# Substitutions in a minibinder against a PilZ domain-containing protein

The binder covered a surface of a bacterial PilZ domain-containing protein where β-strands lie beside a loop rich in aromatic and other hydrophobic side chains. The starting design was a helical minibinder of 75 residues. All structures and binding outcomes here were computed, and none was checked by experiment.

Target sequence, possibly one domain of the protein: MNLFSRERRRKERRQRMATVVFTVQSGRDPSRVSSPVTGVVRDLSTLGMSVITPKIAPDGIHVMYDTLMTTRNRVDATVFVEGDPPVHVTGRVVWFRGAEEPKGSYVFGMQFDQPTAEFEEGLNLK

Starting binder sequence: QVDEEEVYEKLFNLKNIIDYLKEQGTDKKVIDEARRLLKKAVKAFKKKNLKEVAKLIEQIKQALKDYAKEYFEYV

Folding the sequences together gives this model.
Amino acid sequence: MNLFSRERRRKERRQRMATVVFTVQSGRDPSRVSSPVTGVVRDLSTLGMSVITPKIAPDGIHVMYDTLMTTRNRVDATVFVEGDPPVHVTGRVVWFRGAEEPKGSYVFGMQFDQPTAEFEEGLNLK
Amino acid sequence: QVDEEEVYEKLFNLKNIIDYLKEQGTDKKVIDEARRLLKKAVKAFKKKNLKEVAKLIEQIKQALKDYAKEYFEYV
């Protein structure tokens, strides 16, 4: 599944809320880890997710790179899907952009380091 | 005309594509040229020459078109 692409539709859909609490670890200096940030999960699959977040650079650590000349940063996240146990994931952010709603927020897409079987059913998130 | 935040985002997203292509074993000459152009774009961005940044972004996309066209949604 290419995380640069839109999520595929699911035939059997249920409305469930999903949130995420994540931290960002600098790839340049692994001792630099951000404070946690709470975001809203927009799309979720076994391979990755997209997240609407109020902050793209918590504590000055951008979700993708410290600088455009450095290695990728690492995201550690706990995903909370309504009605399910929390799931811990790690990965790398592969794109971001400003979000249209809410204004002033961002959306990013991240690829998980390993496929996450707990998400095999997929989610119809709103 | 040229939105500073938008080109900033594109530079990050484009760097990720270049790094990904390198990990996949893409021809070194292609990667080296793309990285050279990216360095120029970053320098232009620091000088607030956003038209030059946008021009360089398109040059990088052209250099990578045969390797990464499907990844250009956010660039």

In the starting model, binder helix 1 lay across both the target strand segment V94 to G98 and the target loop spanning H62 to R72. Helix 2 reached target L68 and M69, and the binder's C-terminal loop met target W95, R97 and the target's N-terminal residues. Each design was made from, and compared with, the best design up to that point, called the baseline.

## Design 1: E73T

Per the model, E73T probably impaired recognition of the target severely. Binder E73, in the C-terminal loop, only grazed target F4 and S5, yet the threonine variant could not be placed reliably on the target. Such faint contacts do not explain so large an effect. The starting design remained the baseline.

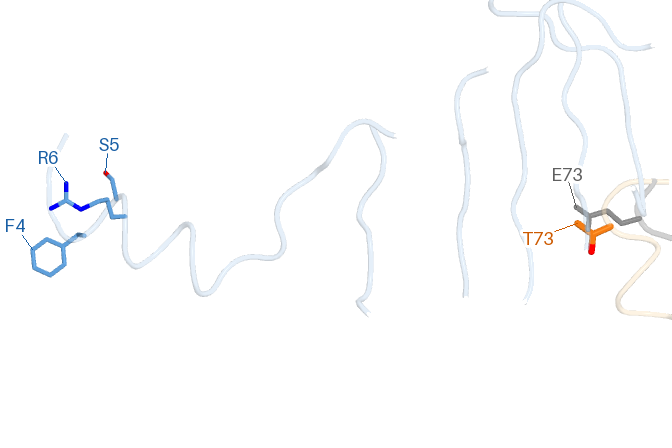
E73T near target F4, S5 and R6, with the old side chain in gray, the new one in orange and target residues in blue. The close-ups each come from a single predicted structure, whose polar contacts are dashed; a bond that most other predictions lack is treated as absent in the text.

## Design 2: K15R

K15R, compared with the baseline, was predicted to reduce affinity sharply. Binder K15, in helix 1, lay against target Y65, L68 and M69 and hydrogen-bonded to the backbone of target L68 and T70. With arginine, no dependable binding mode emerged. The charge was unchanged, so the bulkier guanidinium group may have fitted this loop poorly. The substitution was dropped.

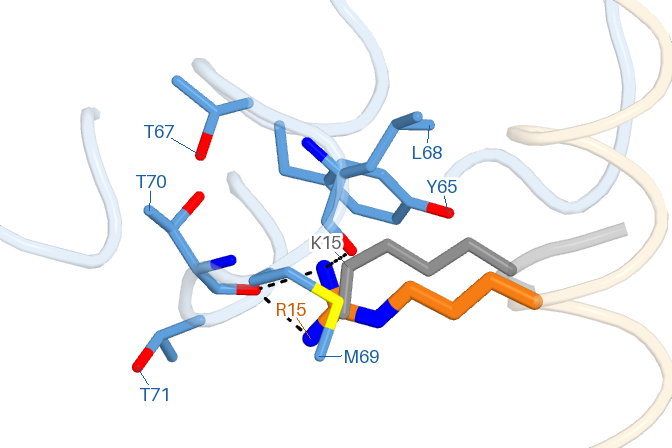
K15R beside target Y65, L68, M69 and T70.

## Design 3: D19E/E73A

For predicted binding, D19E/E73A was very harmful. Binder D19, in helix 1, had hydrogen-bonded to target Y65, while binder E73 had brushed target F4 and S5. The variant's position on the target was uncertain. An extra methylene at position 19 could have displaced the hydrogen bond, but this design could not separate the two substitutions. Neither was kept.

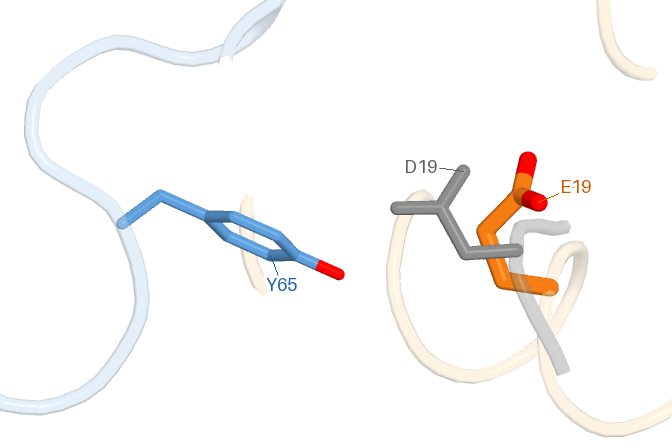
D19E beside target Y65.

## Design 4: N16F

With N16F, the binder was expected to hold the target far more loosely. Binder N16, in helix 1, bridged the target's loop and strand. It touched target M64 and V94, hydrogen-bonded to target R72 and the V94 backbone, and bonded through its own backbone to target Y65. Phenylalanine gave no convincing complex, plausibly because its ring is much larger and cannot replace the amide's hydrogen bonds. Asparagine stayed.

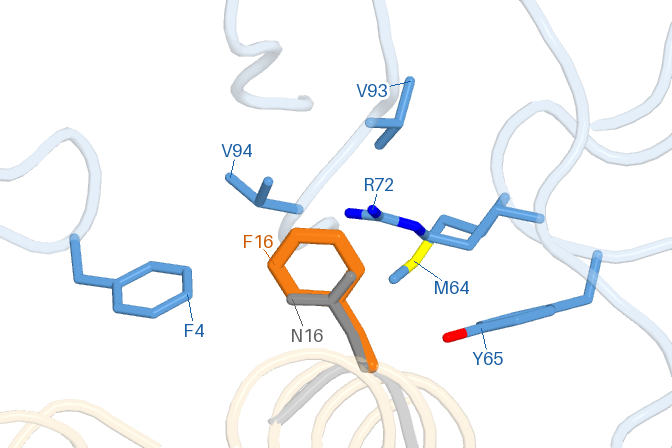
N16F laid onto the earlier design's pose, among target M64, Y65, R72 and V94.

## Design 5: Y71F

Y71F counted as a heavy loser for modelled binding. Binder Y71, in the C-terminal loop, rested against target N2 and F4, and the phenylalanine variant had no well-defined placement. The substitution removed only a hydroxyl, which suggests that this group mattered, although no hydrogen bond to the target accounted for it. The baseline was unchanged.

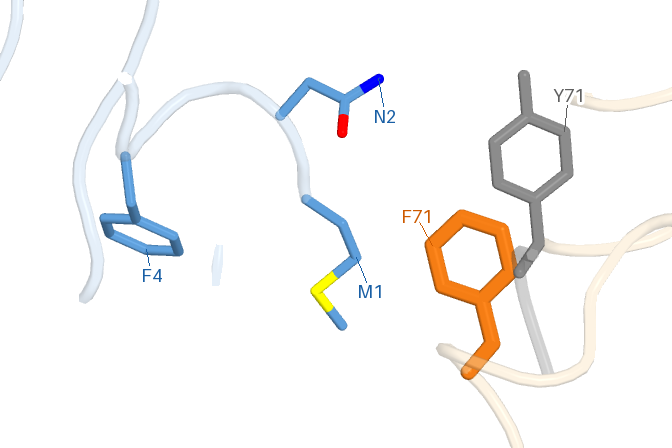
Y71F near target M1, N2 and F4.

## Design 6: N16Y

According to the model, N16Y probably weakened recognition greatly. The contacts of binder N16 with target M64, Y65, R72 and V94 gave way to a complex too uncertain to interpret. Tyrosine can form hydrogen bonds, but its hydroxyl sits much farther out than the asparagine amide. Together with N16F, this suggested a site suited to a compact polar side chain. The substitution was discarded.

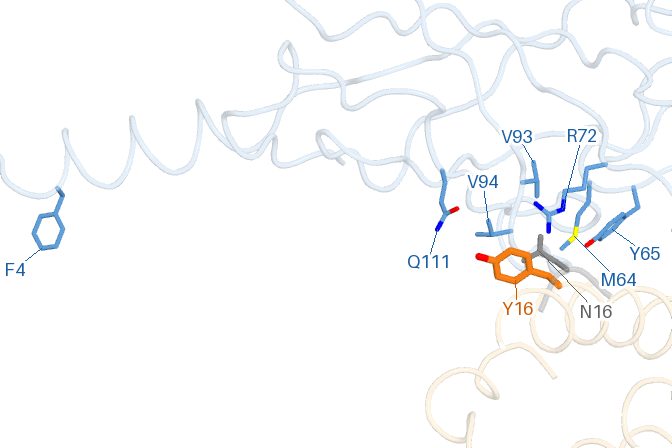
N16Y among target M64, Y65, R72, V93 and V94.

## Design 7: F45Y

Relative to the baseline, F45Y was predicted to enhance affinity. Binder position 45, in helix 2, made no lasting contact with the target as either phenylalanine or tyrosine, so direct contacts do not explain the gain. The added hydroxyl may have acted through the binder's own fold or its exposure to solvent. The F45Y design became the baseline.

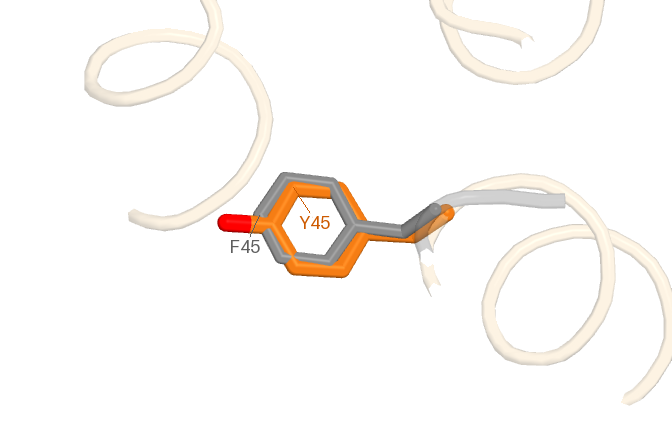
F45Y, with no target residue close enough to be drawn.

## Design 8: F12M

For computed binding, F12M was strongly detrimental. Binder F12, in helix 1, sat at the center of the interface among target H62, M64, Y65, L68 and F96. The methionine variant found no reliable seat on the target. Methionine is hydrophobic but flexible, and it probably could not replace a flat, rigid ring among these aromatic neighbors. It was not carried forward.

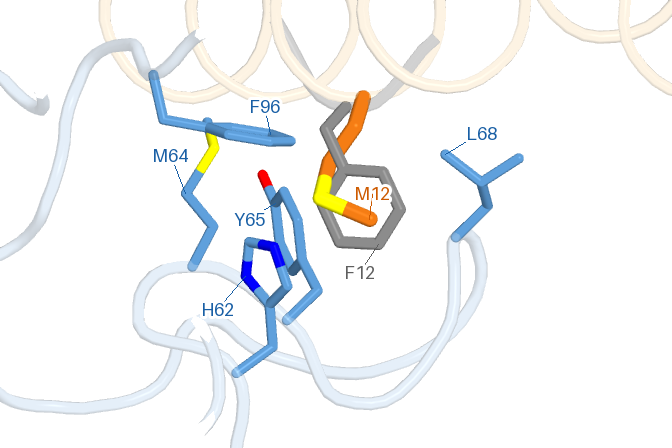
F12M among target H62, M64, Y65, L68 and F96.

## Design 9: Y71F

On the binder now carrying F45Y, Y71F was expected to loosen binding greatly. In this baseline, binder Y71 had no persistent target contact, yet removing its hydroxyl again left the binding mode unresolved. The contacts offer no explanation, though a role in shaping the binder's C-terminal loop would fit both results. Tyrosine was retained.

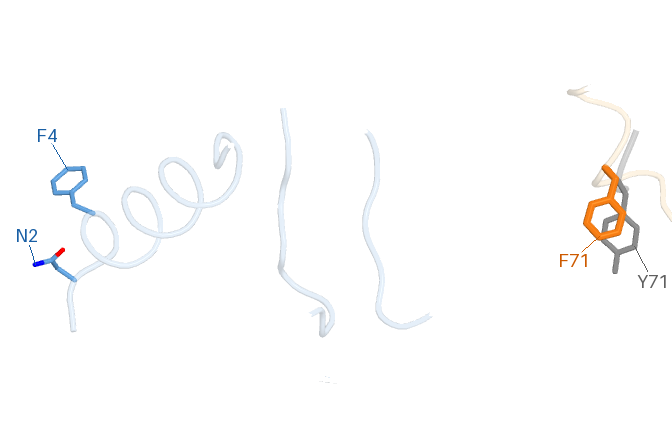
Y71F near target N2 and F4.

## Design 10: L11Y

L11Y was a loser for predicted binding, by a wide margin. Binder L11, in helix 1, leaned on target L68. Tyrosine kept that contact and added a hydrogen bond to the same residue's backbone, but binder F12 lost its contact with target H62. The larger side chain may have shifted the central packing, at a cost that the new hydrogen bond did not repay. Leucine stayed.

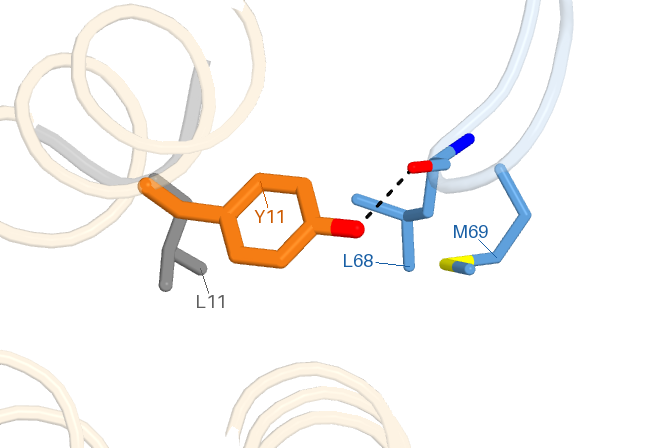
L11Y beside target L68 and M69.

## Design 11: Y74L

Per the model, Y74L probably damaged recognition badly. Binder Y74, in the C-terminal loop, lay against target W95 and R97, and the leucine variant could not be positioned with confidence. An aromatic ring offers tryptophan and arginine a broad, flat face, which branched leucine probably could not match. The substitution was dropped.

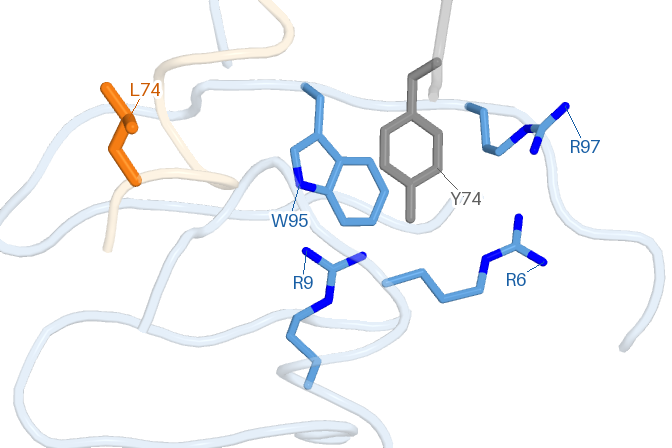
Y74L laid onto the earlier design's pose, near target R6, R9, W95 and R97.

## Design 12: K15L

K15L, compared with the baseline, was predicted to raise affinity. Here binder K15 touched target Y65 and L68 and hydrogen-bonded to the backbone of target T70. Leucine gave up that bond, kept the packing and also reached target M69. This largely hydrophobic patch appeared to prefer a compact nonpolar side chain to a long charged one, which also fits the K15R result. The baseline became F45Y/K15L.

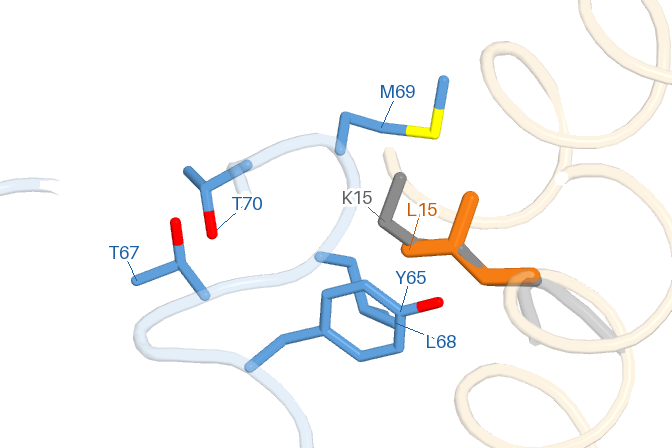
K15L beside target Y65, L68, M69 and T70.

## Design 13: D19E

For modelled binding, D19E alone was very harmful. Binder D19 hydrogen-bonded to target Y65, whereas glutamate only skimmed target Y65 and R72. With the charge unchanged, the likely cause was that the longer side chain carried its carboxylate out of bonding position. D19E could thus have sufficed for the result of design 3, although the effect of E73A remained unknown. Aspartate was kept.

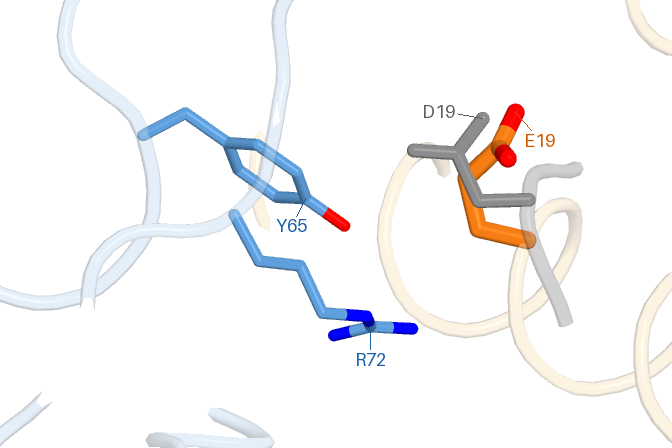
D19E near target Y65 and R72.

## Design 14: F12S/Y20L

With F12S/Y20L, the binder was expected to bind much more loosely. Serine at binder position 12 still touched target M64, Y65 and F96 but no longer reached H62 or L68. Binder Y20, also in helix 1, had grazed target R72, and leucine there made no stable contact.

Other contacts rearranged. Binder E5 gained a hydrogen bond to target Y106, and binder Y8 gained packing against target H62 and a bond to the target Y65 backbone. However, binder L11 and L15 both lost target L68, and binder D19 lost its bond to target Y65. Removing the central ring may have let the helix shift, though the effects of the two substitutions were not separated. Both were discarded.

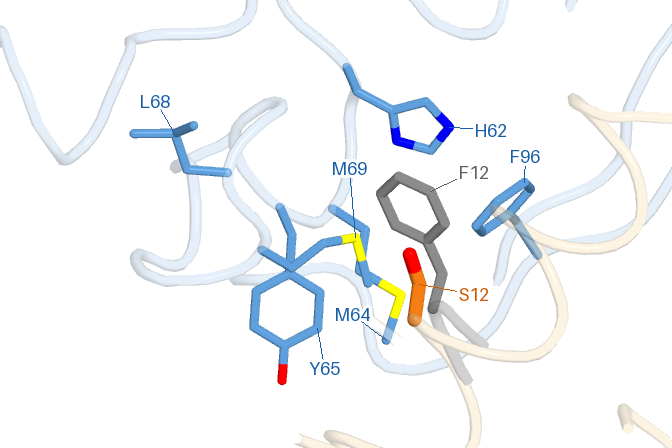
F12S among target H62, M64, Y65, L68, M69 and F96.

## Design 15: F12Y/L38F

F12Y/L38F was a winner for predicted binding. Tyrosine at binder position 12 preserved the ring and its contacts with target H62, M64, Y65, L68 and F96. In helix 2, binder L38 had touched target M69, and phenylalanine instead lay against target L68. The pair may have enclosed that leucine more fully, but neither substitution was tested alone, so neither can take the credit. Both joined the baseline.

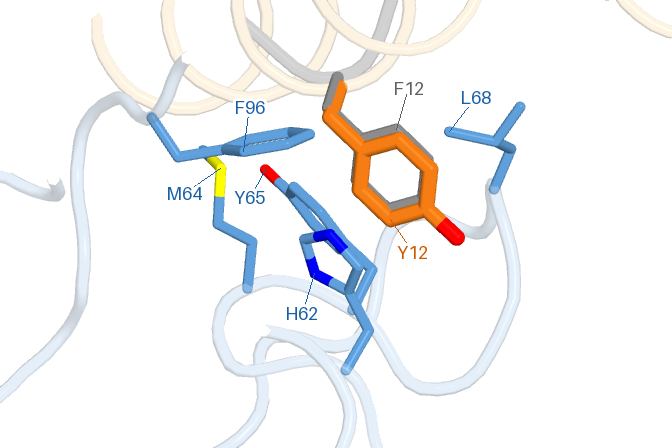
F12Y among target H62, M64, Y65, L68 and F96.

## Design 16: Y12L

The model indicated that Y12L probably impaired recognition severely. Binder Y12 had nestled among target H62, M64, Y65, L68 and F96, and leucine produced no trustworthy complex. As with methionine, hydrophobicity alone seemed insufficient, pointing to a need for the size and flatness of an aromatic ring. Tyrosine stayed.

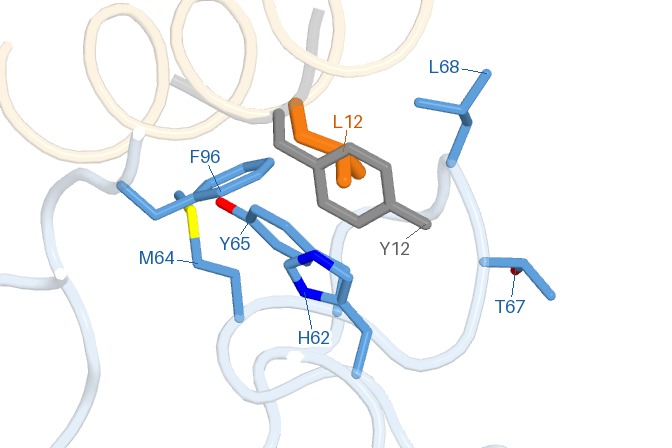
Y12L among target H62, M64, Y65, L68 and F96.

## Design 17: E9M

Against the baseline, E9M was predicted to leave affinity about the same. Binder E9, in helix 1, lay along target F96 and R97 and hydrogen-bonded to the backbone of target G98. Methionine kept the packing and lost the bond, while binder Y8 gained contact with target H62. Either the bond contributed little or the new packing offset its loss. The baseline kept glutamate.

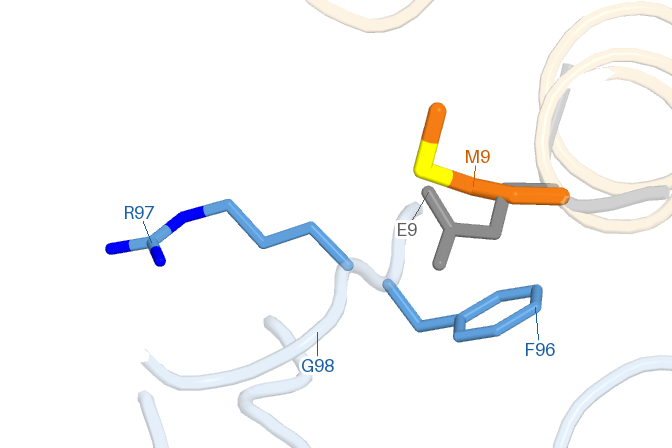
E9M beside target F96, R97 and G98.

## The combined design: F12Y/K15L/L38F/F45Y

The best design overall was design 15, which carried F12Y/K15L/L38F/F45Y. It was predicted to bind far better than the starting design, and its interface was modelled with confidence.

Final binder sequence: QVDEEEVYEKLYNLLNIIDYLKEQGTDKKVIDEARRLFKKAVKAYKKKNLKEVAKLIEQIKQALKDYAKEYFEYV

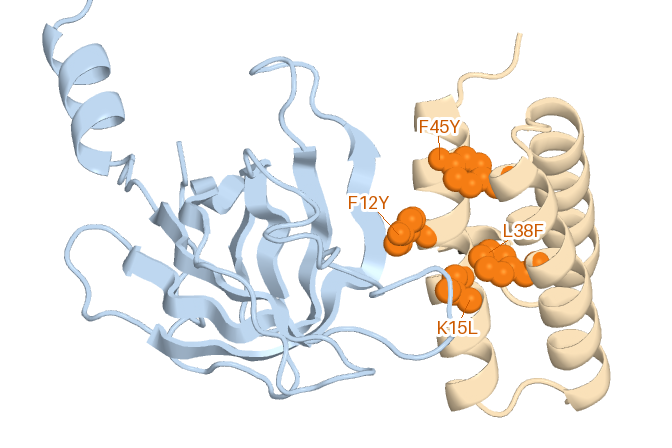
The whole final complex, with the target in pale blue, the binder in pale orange and the side chains that differ from the start as orange spheres.

## What the predictions favored against this target

The predictions favored an aromatic ring, phenylalanine or tyrosine, at binder position 12, between the target loop and target F96. Around it, the best design covered target L68 with nonpolar side chains from binder L11, L15, F38 and V42, and leucine was preferred to lysine or arginine at position 15. Short polar side chains were favored farther along helix 1, with binder N16 bonding to target R72 and the V94 backbone, and binder D19 to target Y65. Against target W95 and R97, binder position 74 favored tyrosine over leucine.

Binder Y8 against target F96, binder N13 bonded to the target F96 backbone, and the salt bridges from binder E23 to target R72 and R92 completed the interface, but these positions, like 42, were never varied. Binder position 9 accepted glutamate or methionine. Tyrosine was favored over phenylalanine at binder positions 45 and 71, and glutamate over threonine at 73, for reasons the contacts did not reveal.

The predictions argued against removing the ring at binder position 12 or 74, introducing one at 11 or 16, and lengthening the side chain at 19. Even the conservative substitutions K15R, D19E and Y71F carried large predicted costs.